# Fitting a nanobody to a NifU-like protein

The target is a NIF system FeS cluster assembly NifU N-terminal domain-containing protein from Rhabditida.

Target sequence: MAFRLVPSTVRALSCPKVPLVTSTAKYHEKVIDHYENPRNVGALDKNDPNVGTGIVGAPACGDVMKLQIKVDENGKIVDAKFKTFGCGSAIASSSLATEWIRGKTIEYAGSIKNDQIAKELCLPPVKLHCSMLAQDAIEAALKDYKKKQGTKETAAGGESN

The site spans strands, loops and neighbouring helices, mixing hydrophobic side chains with lysines and exposed backbone. The binder is a nanobody, whose framework carries the loops CDR1, CDR2 and CDR3.

Starting nanobody: QVQLVESGGGLVQAGGSLRLSCAASGFTAGHYQMWWYRQAPGKEREWVAAIDNRYGYTWYADSVKGRFTISRDNAKNTVYLQMNSLKPEDTAVYYCNVDVINHYGQDEEYWGQGTQVTVSA

Folding the sequences together gives this model.
Amino acid sequence: MAFRLVPSTVRALSCPKVPLVTSTAKYHEKVIDHYENPRNVGALDKNDPNVGTGIVGAPACGDVMKLQIKVDENGKIVDAKFKTFGCGSAIASSSLATEWIRGKTIEYAGSIKNDQIAKELCLPPVKLHCSMLAQDAIEAALKDYKKKQGTKETAAGGESN
Amino acid sequence: QVQLVESGGGLVQAGGSLRLSCAASGFTAGHYQMWWYRQAPGKEREWVAAIDNRYGYTWYADSVKGRFTISRDNAKNTVYLQMNSLKPEDTAVYYCNVDVINHYGQDEEYWGQGTQVTVSA
């Protein structure tokens, strides 16, 4: 009965009863660390003119990321926070993203690409969009911050003598 | 609209226990997270624990891991914070918070009024 030792038939297909995401070996140890011990989870005051807020969603997994940055007068991100309403990969992507950008410039944060995040977390193919979501969240937070800086400059330009 | 009411605060000796409650009303369908924060006099507000309503994920600040447990009673729409092995440095006003993303993609943030926890040496 030697032919019955073909392991590929056992693991080649997603069983309808057992989705791929239920496999205990699916996530890299760094993903597990980040979603069990997330860095920089929390919130900043969205009404602070020095805080940029990005809220983005992924149609594929129904996740929503809120990522916030606080920027000082030198363009340095002095605080970064996230709240992610989603799966473990989405939480880990936001956690890693905030860890990378904290203490860096807004230019550095704008350079982060999803493939860097996905590679670092060893995301499985079905979860690659979570890294795209993290890139989009950073971009949205930067856009919001820059919009507020334009409004702040307009308000400051109206100052009295 | 979501309304949050904390209760269960009080005075307790070090090493003691308290259970805080956050009763929530006005829930809409969707994915949200409920958070406990605390603020000691003269300090910045800090998060303590959180629970995800859909997946049941919980996570804790390092200062409270192993001592505090967050849980949810779906029947009562209430989130609890069980605080064991309390220390004087746990003295603070404890706030319940939720972020909800509305169907316009805007975040809505709700806070309770806070409940005082005082831990005597």
């Amino acid at each position: 009965m030697a032919f019955r030792l073909v392991p590929s038939t056992v693991r080649a297909l997603s069983c309808p009863k057992v989705p791929l995401v239920t496999s205990t070996a699916k996530y890299h140890e760094k993903v597990i660390d980040h979603y069990e011990n997330p860095r920089n989870v929390g919130a900043l005051d969205k009404n602070d003119p020095n805080v940029g807020t990005g809220i983005v969603g992924a149609p594929a997994c129904g996740d929503v990321m809120k990522l916030q940055i606080k920027v000082d007068e030198n363009g340095k991100i002095v605080d970064a926070k996230f709240k992610t309403f989603g799966c473990g990969s989405a939480i880990a992507s936001s956690s890693l993203a905030t860890e990378w950008i904290r203490g860096k410039t807004i230019e550095y944060a704008g350079s982060i690409k999803n493939d860097q995040i996905a590679k670092e977390l060893c995301l499985p193919p079905v979860k690659l969009h979570c890294s795209m979501l993290a890139q989009d969240a950073i971009e949205a937070a930067l856009k919001d911050y820059k919009k507020k800086q334009g409004t702040k400059e307009t308000a400051a330009g109206g100052e009295s003598n | 609209q979501v309304q949050l009411v904390e209760s269960g605060g009080g005075l307790v000796q070090a090493g003691g226990s308290l259970r805080l409650s956050c009763a929530a009303s006005g829930f809409t369908a969707g994915h949200y997270q409920m958070w406990w924060y605390r603020q000691a006099p003269g300090k910045e507000r800090e998060w303590v624990a959180a629970i995800d309503n859909r997946y049941g994920y919980t996570w804790y600040a390092d200062s409270v891991k192993g001592r505090f447990t967050i849980s949810r009673d779906n029947a009562k729409n209430t989130v609890y914070l069980q605080m064991n092995s309390l220390k004087p440095e746990d003295t603070a006003v404890y706030y319940c918070n939720v972020d909800v993303i509305n169907h316009y993609g805007q975040d809505e943030e709700y806070w309770g009024q806070g409940t005082q926890v005082t831990v005597s040496a």

Residues are numbered sequentially along each chain, not by an antibody scheme. Every structure and binding effect described here is computed, not measured.

## CDR1 and the surrounding binding face

What happens with H31M/I101Y, a pair of replacements in CDR1 and CDR3?

Result: This step is predicted to diminish binding sharply. The binder's His31 and Ile101 both rest on target Phe85, with Ile101 also meeting target Val64, whereas the variant cannot be placed reliably. Tyrosine may crowd the patch, but either replacement could be responsible.

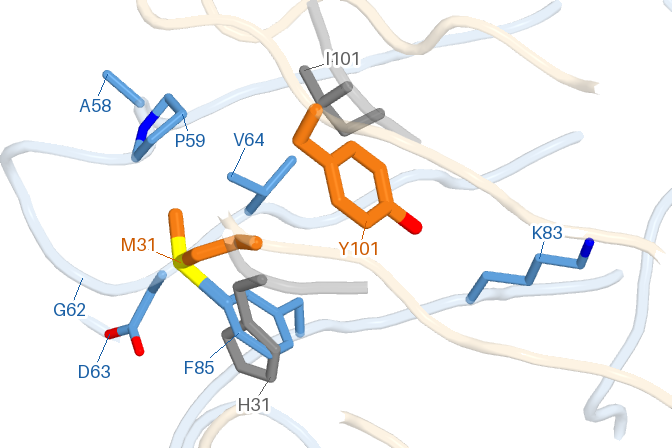
H31M/I101Y near target Val64 and Phe85, with old side chains gray, new ones orange and target residues blue. Only one of the repeated predictions is pictured each time, with dashes for its possible hydrogen bonds; the description keeps to bonds found in a majority of the models.

How does Y55R/D107L, in CDR2 and CDR3, compare with the start?

Result: It is expected to hurt greatly, and no dependable complex emerges. Binder Tyr55 lies against target Gly86 and Cys87, while binder Asp107 forms salt bridges with target Lys46 and Lys66. Leucine cannot pair with those charges, and arginine lacks tyrosine's ring.

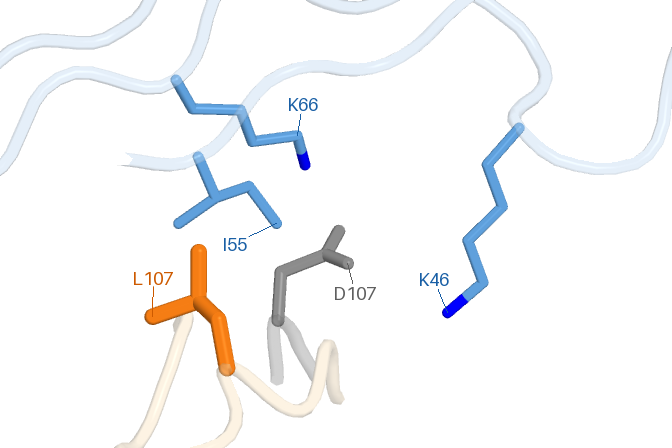
D107L beside target Lys46, Ile55 and Lys66.

What about Q33L alone, in CDR1?

Result: Predicted binding diminishes steeply. Binder Gln33 hydrogen-bonds to the backbone of target Thr84 and touches target Phe85. Leucine is similar in size but has no amide, and the pose becomes uncertain, suggesting that the polar group matters.

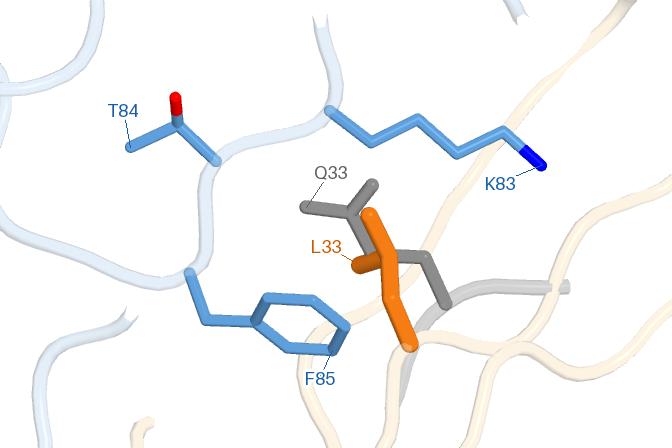
Q33L beside target Lys83, Thr84 and Phe85.

Where does W35E/R54S, in CDR1 and CDR2, take us?

Result: The pair is expected to hurt badly, leaving no clear binding arrangement. Binder Trp35 lies against target Val41 and Lys83, whereas binder Arg54 only grazes target Gly62. Trading a broad ring for a charge is the likelier cause, though this step cannot separate the two.

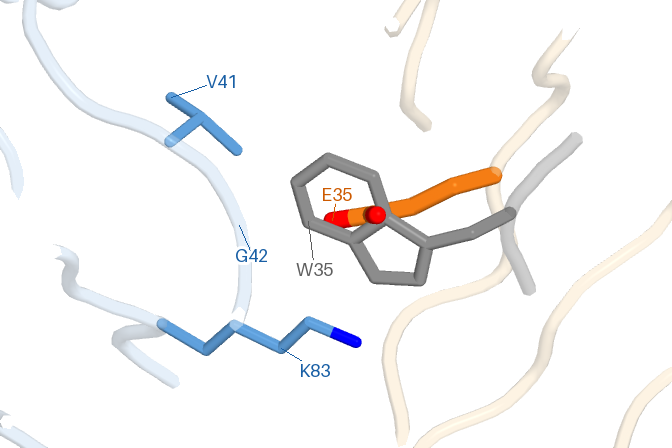
W35E beside target Val41, Gly42 and Lys83.

What if Y55R/D99E puts arginine in CDR2 and lengthens an acid in CDR3?

Result: Binding is predicted to diminish, and the variant's placement is unreliable. Binder Asp99 pairs with target Lys66 and Lys83 next to Phe85. Glutamate keeps the charge but may misplace it, and losing the binder's Tyr55 ring could equally be the cause.

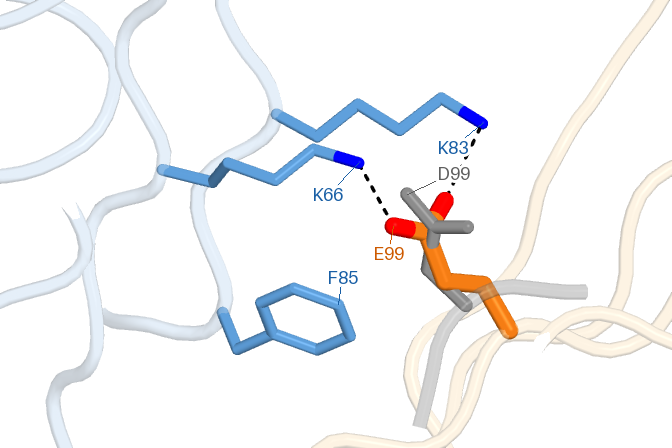
D99E beside target Lys66, Lys83 and Phe85.

How does CDR1 take Q33L/W35F?

Result: This is expected to hurt severely. The original contacts with target Thr84, Phe85, Val41 and Lys83 give way to an unresolved interface. Q33L already does that alone, so we learn only that the smaller ring does not rescue it.

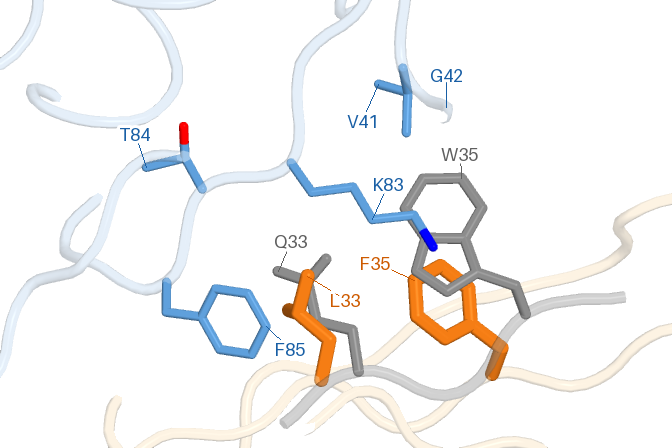
Q33L/W35F near target Val41, Lys83, Thr84 and Phe85.

And W35H by itself?

Result: Histidine is predicted to diminish binding greatly, with no trustworthy pose. Its small, polar ring probably cannot cover target Val41 and the hydrocarbon stem of Lys83 as tryptophan does. The starting nanobody remains the best design so far.

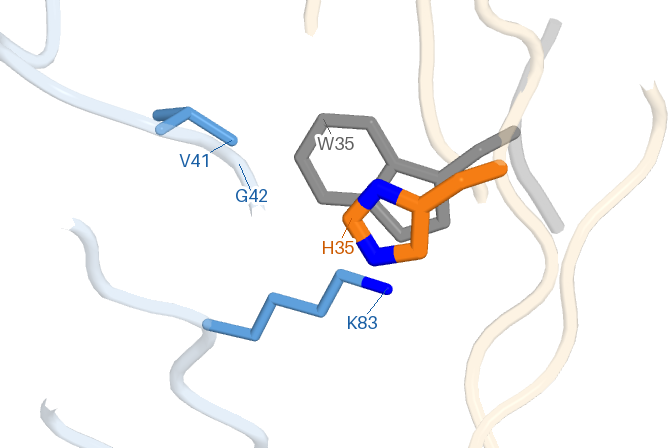
W35H beside target Val41, Gly42 and Lys83.

## The rim of the interface

What follows from R54K/Q106E, in CDR2 and CDR3?

Result: Predicted binding is essentially unchanged, and the pair is not kept. Binder Lys54 gives up arginine's faint contact with target Gly62, while binder Glu106 begins to brush target Ile55. Such marginal contacts plausibly count for little.

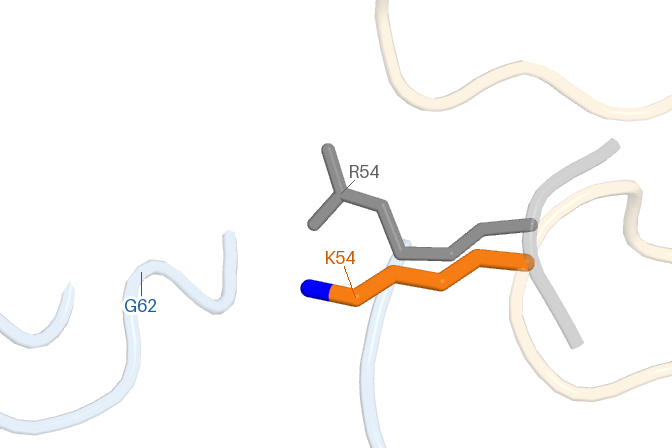
R54K near target Gly62.

What does N97S/H103P do, with both replacements in CDR3?

Result: It is predicted to boost binding and becomes the best design so far. Binder Ser97 drops asparagine's light touch on target Lys83, while Pro103 settles against target Gly57, where histidine had no steady partner. Elsewhere, binder Tyr55 gains a hydrogen bond to target Asp63, and Ile101 reaches target Lys66. Proline restricts the backbone and may steady the loop, although serine could contribute too.

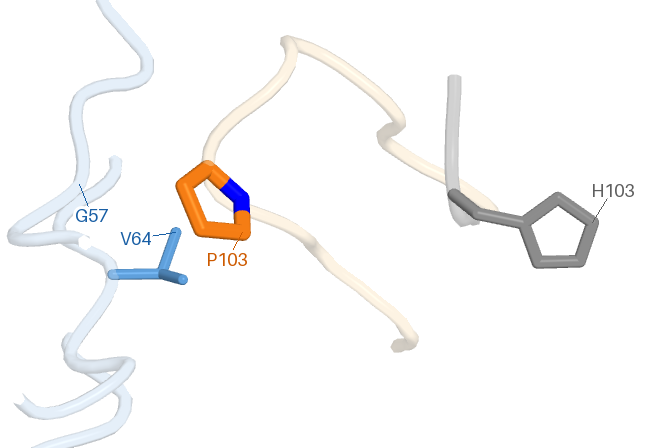
H103P near target Gly57 and Val64, with the old binder laid onto the new pose.

## The CDR2 tyrosines and the middle of CDR3

On this new background, how does Y55R/Y57S in CDR2 fare?

Result: It is expected to hurt heavily. Binder Tyr57 nestles among target Tyr35, Cys87, Gly88 and Ile91 and hydrogen-bonds to the Gly88 backbone, while Tyr55 bonds to target Asp63. Removing both rings probably strips away packing and polar contacts together, and no convincing complex remains.

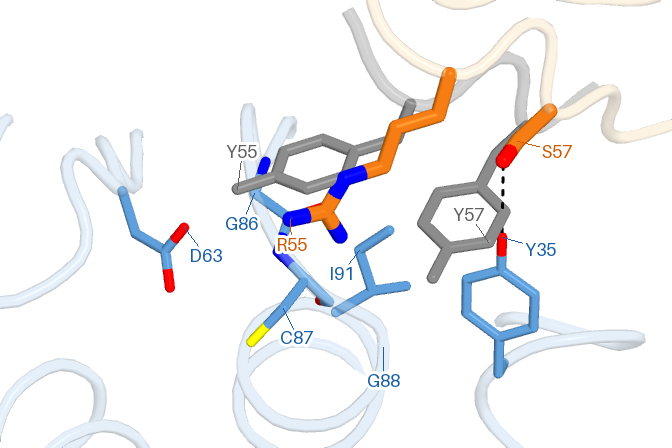
Y55R/Y57S near target Tyr35, Asp63, Cys87 and Ile91.

What comes of adding charges to CDR3 with N102R/G105D?

Result: The prediction is diminished binding. Binder Asn102 skims target Ile55 and Val64, Gly105 has no lasting contact, and neither new residue finds a partner. The bond from binder Tyr55 to target Asp63 also disappears, suggesting an indirect effect through loop shape.

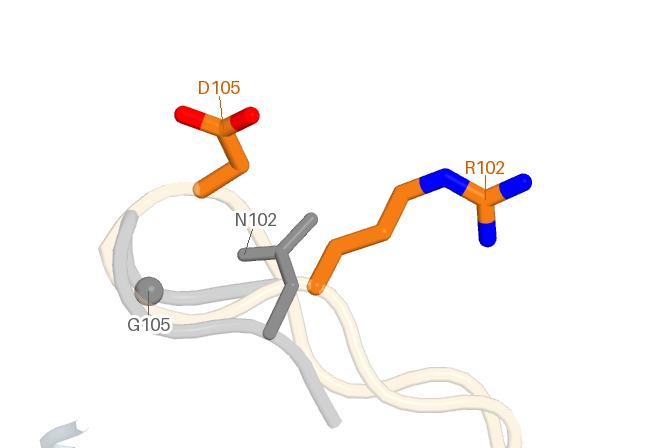
N102R/G105D, with the old binder laid onto the new pose and no target residue close enough to draw.

How does proline behave in CDR2, as Y57P?

Result: Here it is expected to hurt greatly, and the nanobody's position becomes uncertain. Proline can neither reproduce tyrosine's bond to target Gly88 nor span target Tyr35 and Ile91. It may also distort the loop.

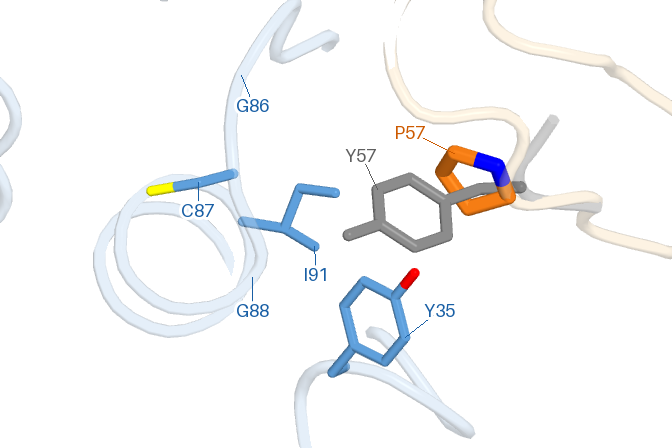
Y57P beside target Tyr35, Cys87, Gly88 and Ile91.

What should we expect from Y57Q/G105S, in CDR2 and CDR3?

Result: Binding is predicted to diminish markedly, without a credible pose. Glutamine could in principle hydrogen-bond to target Gly88, but offers no ring to target Tyr35 and Ile91. That fits the other replacements at binder position 57, though serine at the previously uninvolved position 105 may also matter.

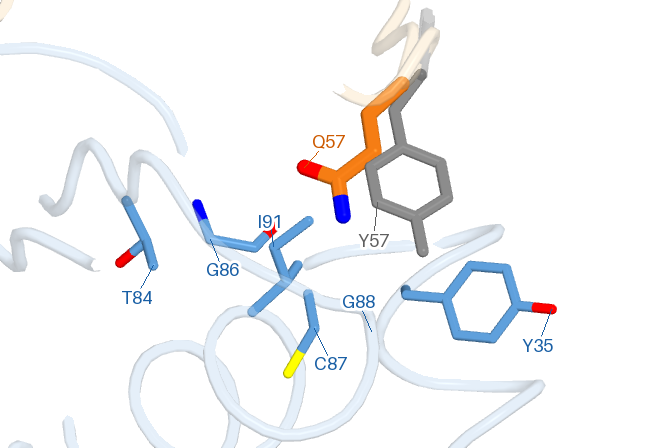
Y57Q near target Tyr35, Gly88 and Ile91, with the variant laid onto the earlier design's pose.

What does I101S change in CDR3?

Result: Serine is expected to hurt. It still touches target Val64 and Phe85 but loses isoleucine's reach to target Ile55 and Lys66. A short, polar side chain probably covers this largely nonpolar surface less well.

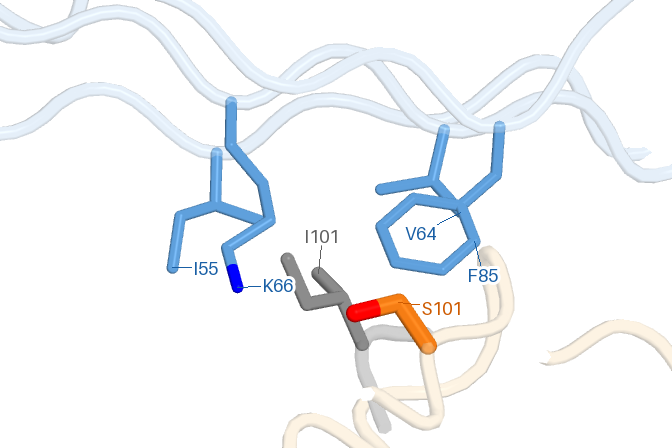
I101S among target Ile55, Val64, Lys66 and Phe85.

How about Y32T/Y55P, in CDR1 and CDR2?

Result: Together they are predicted to diminish binding drastically, leaving the interface undefined. Binder Tyr32 only grazes target Phe85, whereas Tyr55 engages target Asp63, Gly86 and Cys87. Proline is therefore the stronger suspect, though it is not tested alone.

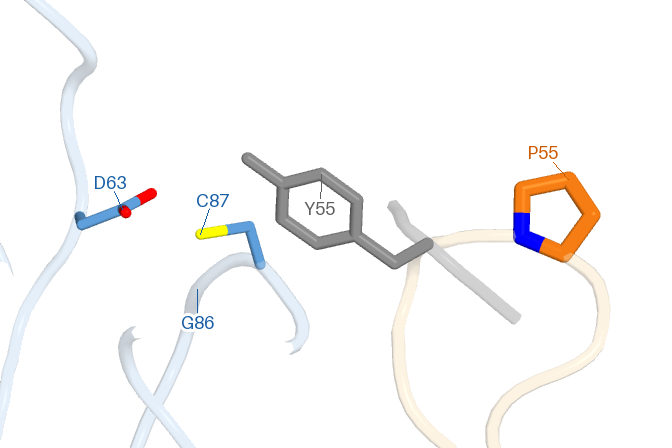
Y55P near target Asp63, Gly86 and Cys87, with the variant laid onto the earlier design's pose.

## CDR3 along the target's strands

The best design so far still carries only N97S/H103P. What does V100I/D107E do to it?

Result: This step is expected to help, and both replacements are kept. Binder position 100 makes no steady contact before or after. Glu107 retains the salt bridge to target Lys66 but lets go of target Lys46 and Ile55. Binder Ile101 also loses target Ile55 and Lys66, and Pro103 leaves target Gly57. The contacts do not explain the gain.

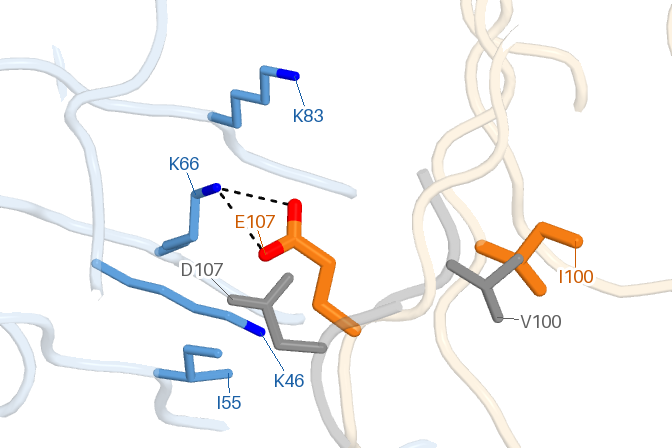
V100I/D107E near target Lys46, Ile55, Lys66 and Lys83.

What happens when I101M exchanges a branched side chain for an unbranched one?

Result: Methionine is predicted to boost binding and is carried forward. It keeps isoleucine's contacts with target Val64 and Phe85 and adds Lys66 and Lys83. The pose shifts, bringing binder Pro103 against target Gly57, Pro59 and Val64. A longer, flexible hydrophobic chain seems to follow this surface better.

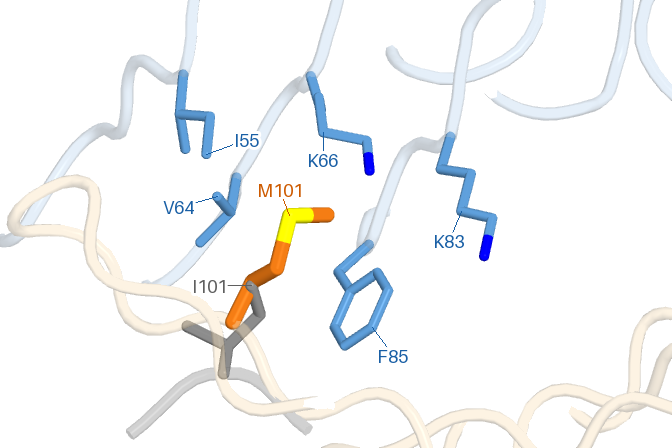
I101M among target Val64, Lys66, Lys83 and Phe85.

And methionine further along CDR3, as E107M?

Result: It is expected to hurt substantially. Binder Met107 touches target Lys66 and Phe85 but cannot make glutamate's salt bridge. Binder Met101 also loses target Lys66 and Lys83, and Pro103 loses target Gly57. The charge pair may hold the whole loop in place.

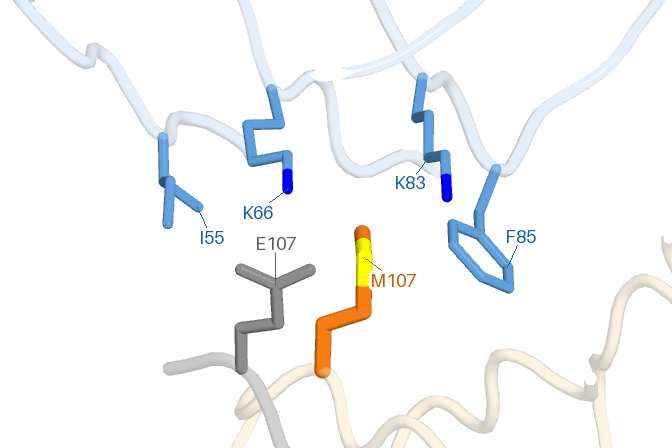
E107M near target Lys66, Lys83 and Phe85.

## The whole interface

The best design overall carries N97S/V100I/I101M/H103P/D107E, all in CDR3. Together these replacements are predicted to boost binding greatly over the start, and the interface is modelled with confidence.

Final nanobody: QVQLVESGGGLVQAGGSLRLSCAASGFTAGHYQMWWYRQAPGKEREWVAAIDNRYGYTWYADSVKGRFTISRDNAKNTVYLQMNSLKPEDTAVYYCSVDIMNPYGQEEEYWGQGTQVTVSA

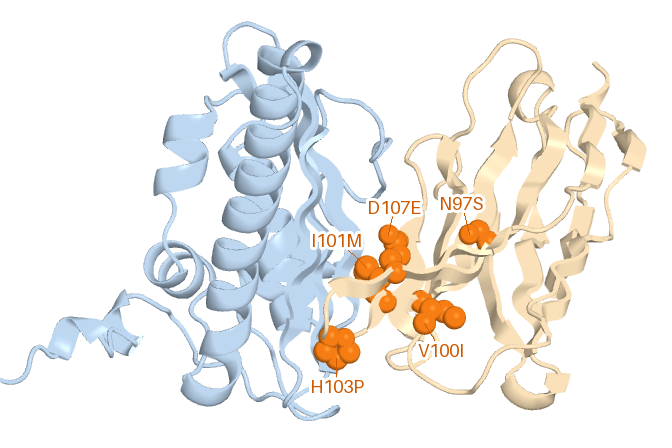
The final complex, with the target pale blue, the binder pale orange and side chains that differ from the start as orange spheres.

So what does this target want? The predictions favor keeping the binder's Gln33 for the backbone of target Thr84, its Trp35 over target Val41 and Lys83, and its Tyr57 among target Tyr35, Gly88 and Ile91. Single replacements support each choice. Binder Tyr55 and Asp99 also look worth keeping, though they are changed only in pairs. Binder Tyr37, Trp47 and Trp59 make further contacts whose importance is untested.

In CDR3, the predictions favor a flexible hydrophobic residue at 101, over target Val64 and Phe85, and an acid at 107, facing target Lys66. Proline at 103 appears to suit the surface around target Gly57 and Pro59, although it arrives together with Ser97. They argue against shrinking the rings at binder positions 35 and 57, putting proline in place of the CDR2 tyrosines, making 101 small and polar, or trading the polar groups at 33 and 107 for hydrophobic ones.